Designing a minibinder for a Streptomycetaceae DUF1048 domain-containing protein

Target sequence: MSIQDIIEGKKQWRAHVARIKVLPPDYQIVYKEMQRYLFKVGPISLSDGSLLPGIVDFFEEGVAAGKGVLELIGTDVAAFCDDLVKDSPTYADVYQASISAEPGANEK

Starting binder sequence: LEEIIKALLKMLANEPKNEDNIYSIMYISNRIFGKMLQQVIEEAEKSGISSKQARKEIIKILKALLKLQKILQDMLDELEEEDDQ

Computed backbone of the complex, before any changes:
């Protein structure tokens, strides 16, 4: 893990933001809310690099189909996000499980 | 690990304080720390390190990530005072 990984991540992020900026305004507003929510939740699926770009892929399909963003995902943005990540533990979940396995919770 | 955190904080200090730059650091940290976690898990599964050692490394990595994410989240909350509902 190195400075090169940071540089590559920054490049990937810039490309990601550019995709969002060309979406219709309503899609951009909802994406921003989803992004904020997902980073607060902290699902470990954020780390594989496909979660956020996958949302944009789905949004692009909705735009191509002539749909409004709420027609595409519904009015409860948090519920949509919860379903997206329902099979992913959060970083906090894994941390808590790891510290619960310390001597106080498990002899080893 | 500290080397990576130091580099990310230096990036944060050298760039304008706005939501996009803060999210870029959040994204990058998730990617890098996620790779570190995966490597520890894979080495433990291949019997390269003991499960006790793997747990200690996982705790260290996660603690650092969660602490960094909280700092960044607090900065976002200050910028978006009335983000609400």
């Amino acid at each position: 893990m190195s400075i090169q990984d940071i540089i590559e991540g920054k490049k990937q992020w810039r490309a990601h933001v550019a995709r969002i900026k060309v979406l219709p305004p309503d899609y951009q507003i909802v994406y921003k809310e989803m992004q904020r929510y997902l980073f607060k939740v902290g699902p470990i699926s954020l780390s594989d690099g496909s979660l956020l770009p996958g949302i944009v892929d789905f949004f692009e399909e909705g735009v191509a189909a002539g749909k409004g963003v709420l027609e595409l995902i519904g009015t409860d943005v948090a519920a949509f996000c919860d379903d997206l990540v329902k099979d992913s533990p959060t970083y906090a979940d894994v941390y808590q499980a790891s510290i619960s396995a310390e001597p106080g919770a498990n002899e080893k | 690990l500290e080397e990576i955190i130091k580099a990310l904080l230096k990036m944060l200090a050298n760039e304008p304080k706005n939501e996009d730059n803060i999210y870029s650091i959040m994204y990058i940290s998730n990617r890098i720390f996620g790779k570190m976690l995966q490597q520890v898990i894979e080495e433990a599964e291949k019997s390269g390190i003991s499960s006790k050692q793997a747990r200690k490394e996982i705790i260290k990595i996660l603690k650092a990530l969660l602490k960094l994410q909280k700092i960044l989240q607090d900065m976002l909350d200050e910028l978006e005072e009335e983000d609400d509902q």

All structures and binding outcomes here come from computed models of the complex, not from measurements.

1. Should the E19Y, Y23F variant of the binder bind worse than the template (the best design so far, here the starting one)? Result: No, predicted binding is about the same, so the template stays. In helix 2, Y19 gives up the salt bridge from E19 to target K32. F23 keeps the tyrosine's packing against target W13, Q35 and F39 and adds R36, while binder helix 3 gains contacts with target R36 and F39. These gains may offset the loss.

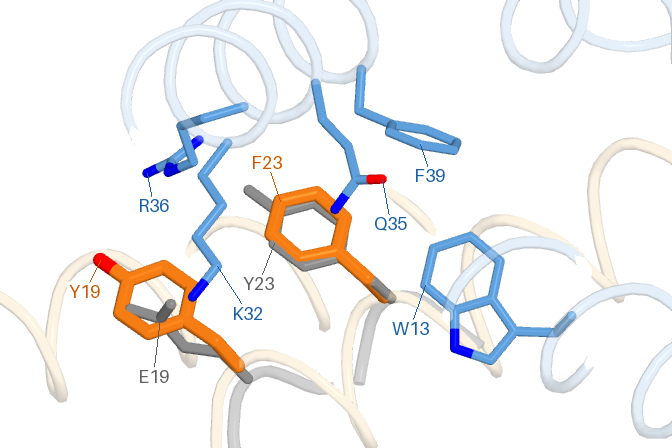
Y23F and E19Y near target W13, K32, Q35, R36 and F39, with old side chains gray, new ones orange and target residues blue. These views use one predicted model apiece and draw its polar contacts as dashes; only those that persist from model to model count as bonds in the text.

2. For binding to the target, is the N30A variant an upgrade or a downgrade? Result: A predicted upgrade, and it becomes the template. N30, in helix 2, lies against target L46 and Y91 and hydrogen-bonds to the latter. A30 instead bonds through its backbone to target S47. The smaller side chain may let the helix settle closer, repaying the lost bond.

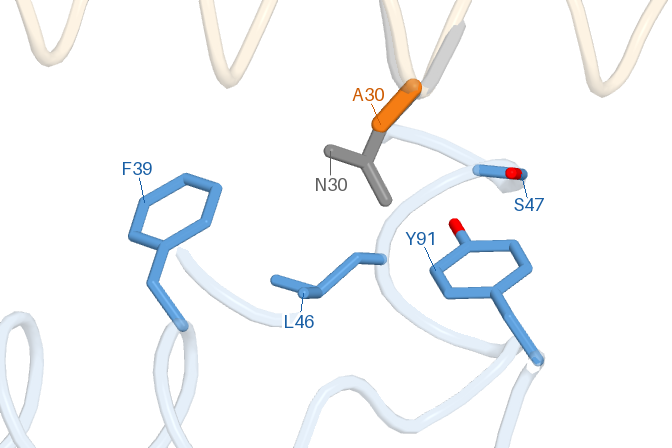
N30A with target F39, L46, S47 and Y91.

3. True or false: the Y27W variant binds less tightly than the template. Result: False; modelled binding is roughly equal, and Y27 stays. This helix 2 tyrosine touches target Q12 and W13 and hydrogen-bonds to Q12. Tryptophan keeps W13 but trades Q12 for target F39, so the new aromatic packing seems only to replace what is lost.

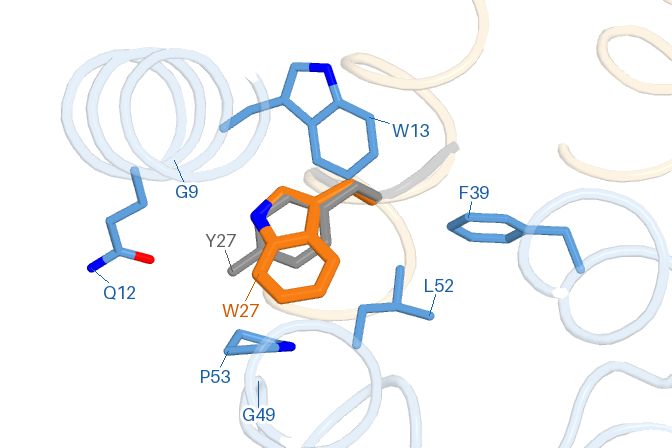
Y27W among target residues including Q12, W13 and F39.

4. Does the M11S, Y27Q variant hold on to the target more tightly? Result: The prediction says yes, and both mutations enter the template. In helix 1, M11 rests on target I6 and K10, whereas S11 hydrogen-bonds to K10 through both backbone and side chain. Q27 leaves target Q12, lies against W13 and F39, and bonds to the target backbone at L46. Well-placed polar groups may suit these sites better than bulk, though neither mutation can be credited alone.

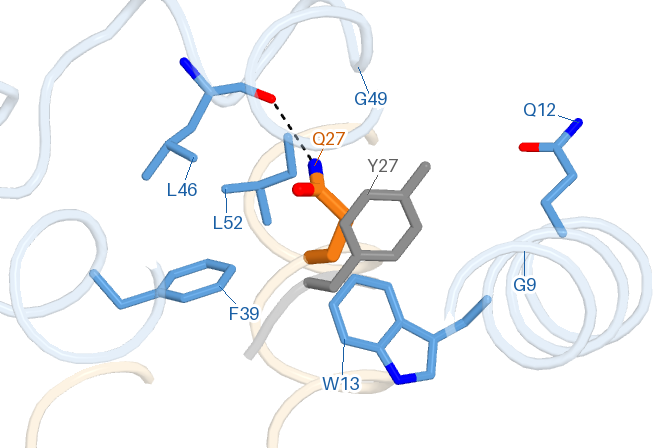
Y27Q among target residues including Q12, W13, F39 and L46.

5. Should the K63E, D83E variant bind worse than the template? Result: No, it is expected to bind about as well, and it is not kept. In helix 3, E63 leans on target Y95 as K63 does and adds a hydrogen bond to it. An exposed bond competes with water, which may limit its worth. Binder position 83 makes no lasting contact with either side chain.

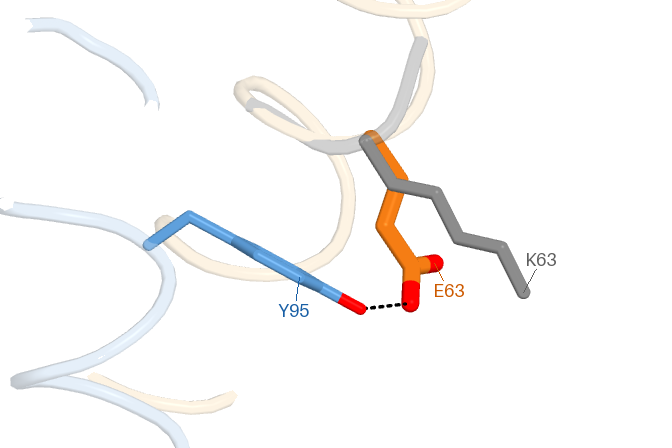
K63E beside target Y95.

6. Is the I32M variant an upgrade or a downgrade for binding? Result: Neither; the model shows a sideways move, and the template stands. Isoleucine and methionine at this helix 2 position both touch target M1, so one hydrophobic side chain apparently does the other's job.

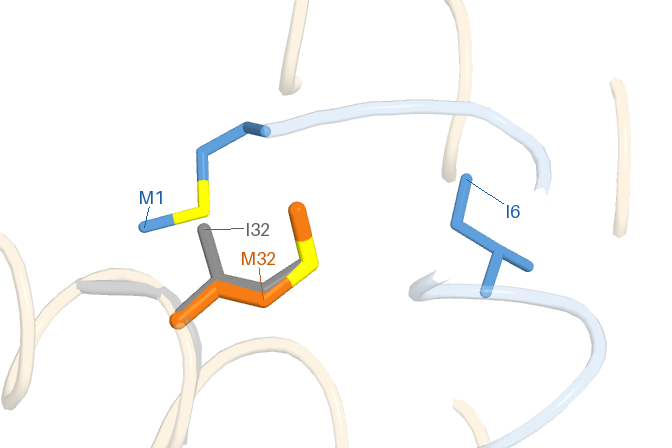
I32M with target M1 and I6.

7. True or false: the S24G, F33Y, I59R variant binds less tightly than the template. Result: False; predicted binding is roughly equal, and nothing is carried forward. In helix 2, G24 loses most of the serine's contact with target W13, and position 33 engages the target neither before nor after. In helix 3, R59 retains target Y95 and I99, drops S98 and forms a salt bridge with E102. The charge pair may balance the reduced packing.

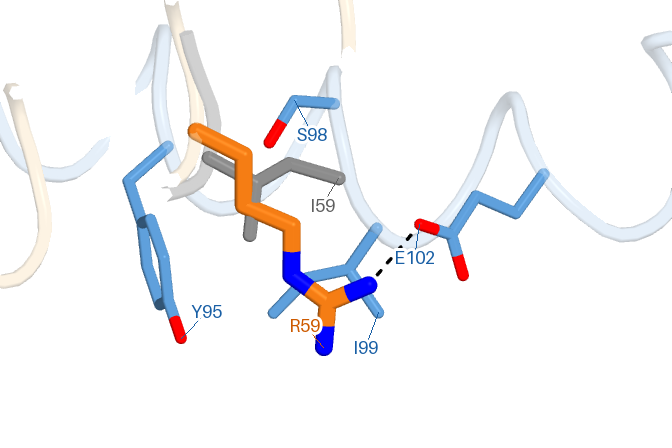
I59R with target Y95, S98, I99 and E102.

8. Does the Q27T, L65F, E80K variant hold on more tightly? Result: Seemingly not; its modelled grip loosens, and the template is retained. The shorter T27 still touches target W13 but loses F39 and the bond to the L46 backbone. In helix 3, F65 meets target Y91 as leucine does, while K80 forfeits the glutamate's salt bridge to target R36, whose positive charge it now shares. Either loss could matter, but the three effects cannot be separated.

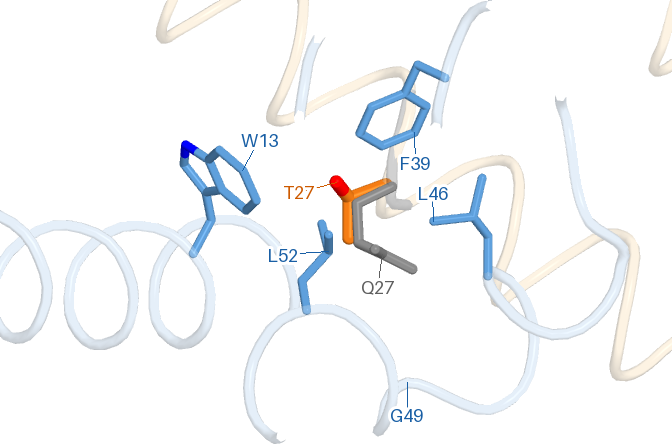
Q27T with target W13, F39, L46, G49 and L52.

9. Should the I25D variant bind worse than the template? Result: Yes, it is predicted to bind worse, so I25 stays. This helix 2 isoleucine only grazes target K10. Aspartate forms a salt bridge with that lysine, but binder S11 loses its backbone bond to it. The new charge may draw the lysine out of a better arrangement.

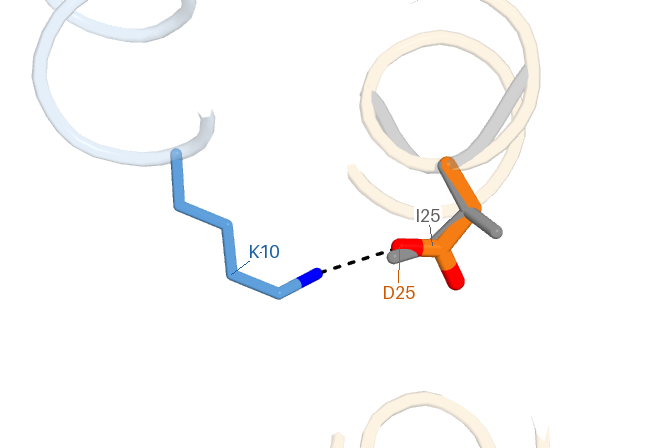
I25D beside target K10.

10. For binding, is the A7L, K63E variant an upgrade or a downgrade? Result: Neither; it is computed to be a sideways move and is set aside. In helix 1, A7 scarcely reaches target M1 and I6, while the longer L7 sits against both. E63 again adds a hydrogen bond to target Y95. The contacts do not explain why these additions bring no benefit.

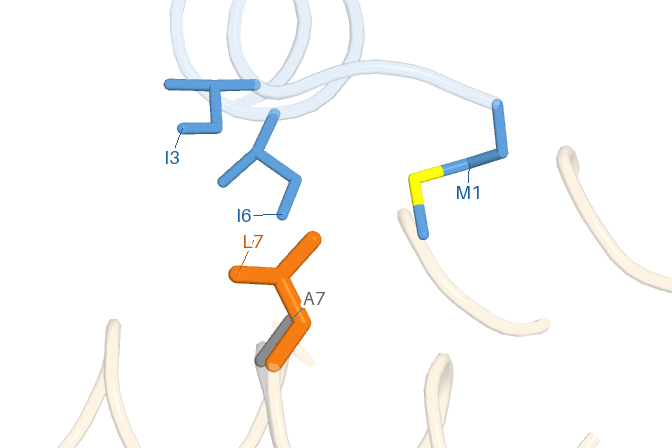
A7L with target M1, I3 and I6.

11. True or false: the S24G, R31E variant binds less tightly than the template. Result: False; expected binding is roughly equal, and the template is unchanged. G24 again nearly loses touch with target W13. Further along helix 2, R31 brushes target S47 and D48, whereas E31 rests on G49. Neither forms a salt bridge, which may be why the charge reversal is tolerated.

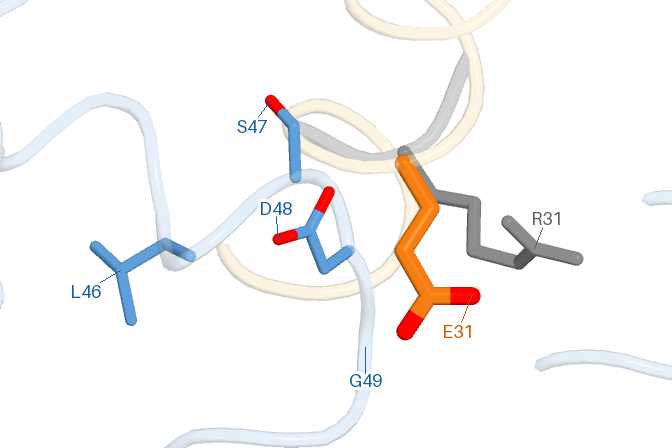
R31E with target L46, S47, D48 and G49.

12. Does the variant with I59R alone hold on more tightly? Result: Seemingly not; its predicted grip stays similar, and I59 remains. Isoleucine contacts target Y95, S98 and I99. Arginine keeps the first two and pairs with target E102, while binder R55 loses its packing against target S98. Trading packing for a salt bridge again appears to break even.

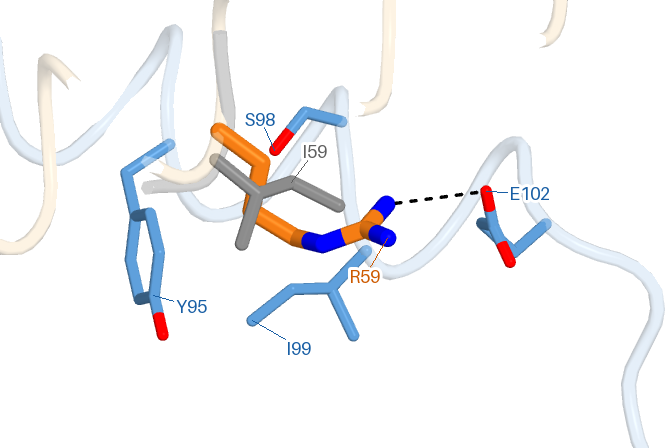
I59R beside target Y95, S98, I99 and E102.

13. Should the L62F variant bind worse than the template? Result: Yes, far worse in the prediction, so L62 stays. Both side chains reach from helix 3 to target Y91, V94 and Y95, so the partners alone do not explain the drop. Elsewhere, binder D20 and R55 lose packing against target V17 and S98, respectively. The larger, rigid ring may overfill a snug site and shift the binder.

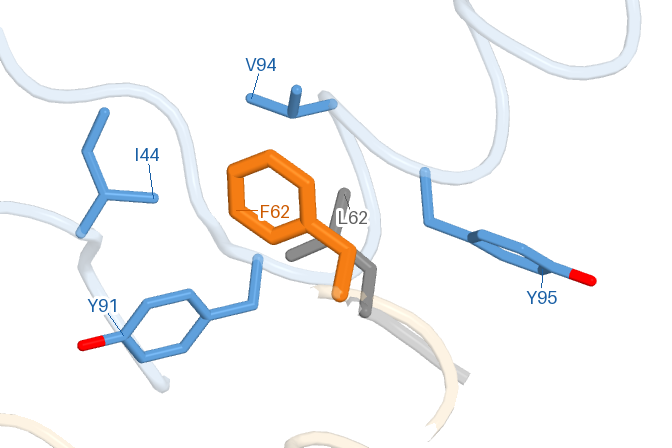
L62F with target I44, Y91, V94 and Y95.

14. Is the A7L, Q69M, E82L variant an upgrade or a downgrade for binding? Result: A computed upgrade, and all three mutations join the template. L7 turns alanine's glancing contacts into hydrophobic packing against target I3 and I6. In helix 3, M69 loses the glutamine's faint touch on target F39, and position 82 has no stable partner either way. L7 makes the visible gain in contact, but it brought no improvement alongside K63E, so the credit belongs to the combination.

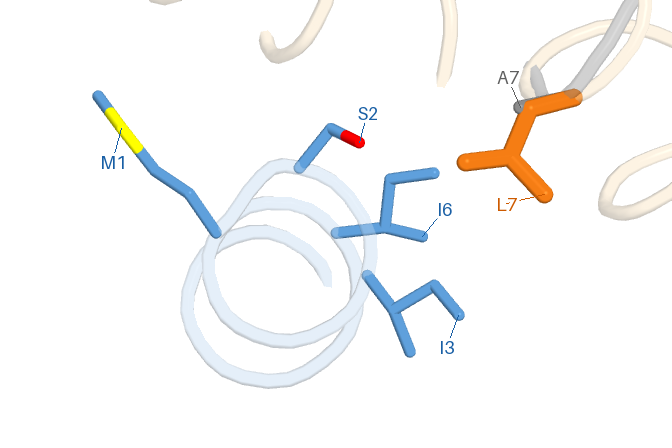
A7L with target M1, S2, I3 and I6.

15. True or false: the F33Y variant binds less tightly than the template. Result: False; modelled binding is roughly equal, and F33 is retained. Neither ring at this helix 2 position makes sustained contact with the target, so the added hydroxyl presumably has little to act on.

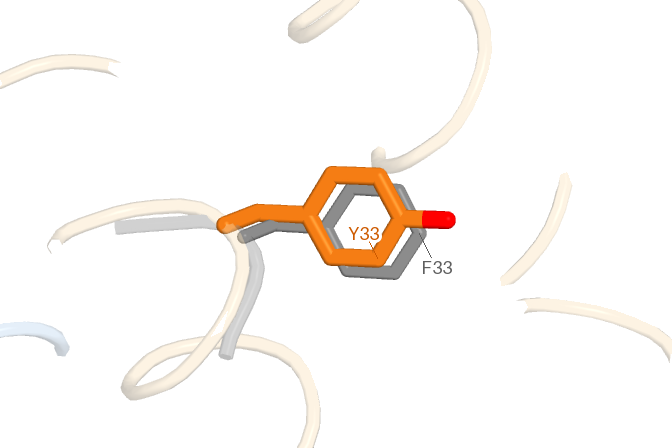
F33Y, with no target residue near enough to be drawn.

16. Does the S24G, I32M variant hold on more tightly? Result: Seemingly not; its computed grip is similar, and the template stands. G24 once more gives up most contact with target W13. I32 now only skims target I6, whereas M32 lies against both M1 and I6, and binder D20 gains a salt bridge to target K21. These changes may cancel, or each may matter little.

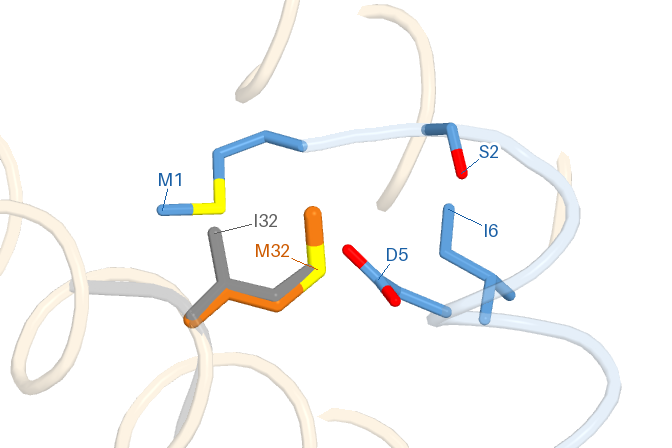
I32M with target M1, S2, D5 and I6.

The best design carries A7L, M11S, Y27Q, N30A, Q69M and E82L. It is predicted to bind far better than the starting binder, and its interface is modelled with confidence.

Final binder sequence: LEEIIKLLLKSLANEPKNEDNIYSIMQISARIFGKMLQQVIEEAEKSGISSKQARKEIIKILKALLKLMKILQDMLDELEELDDQ

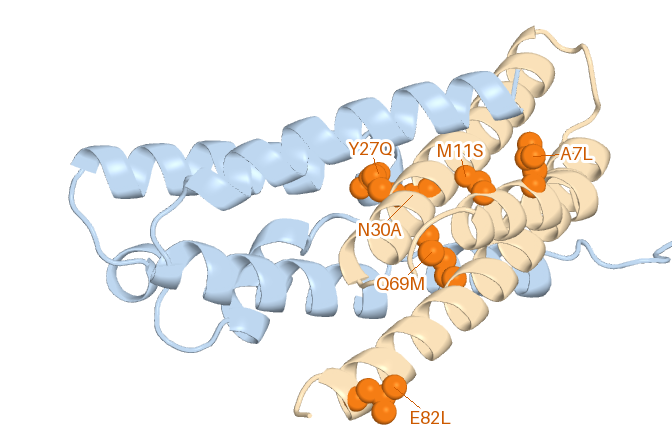
The final complex, with the target pale blue, the binder pale orange and side chains that differ from the start as orange spheres.

What does this target want from a binder? In helix 1, the predictions favor hydrophobic L7 and L8 around target I6, with a small hydrogen-bonding S11 and the acidic loop residue E15 holding target K10. In helix 2, they favor an aromatic ring at 23 and glutamine at 27 against target W13 and F39, the glutamine also reaching the L46 backbone. Binder M26 and I28 add hydrophobic packing, and position 30 does better with a small alanine than with asparagine, the only gain traced to a single mutation. In helix 3, aliphatic I59, L62, L65 and L66 cover the patch around target Y91 and Y95, while acidic E80 pairs with target R36.

The predictions argue most strongly against phenylalanine at binder position 62, and also against aspartate at 25 and the combination of Q27T, L65F and E80K. The mutations tried at 24, 31, 32, 33, 59 and 63 make little difference, and an extra salt bridge or hydrogen bond does not by itself ensure better predicted binding.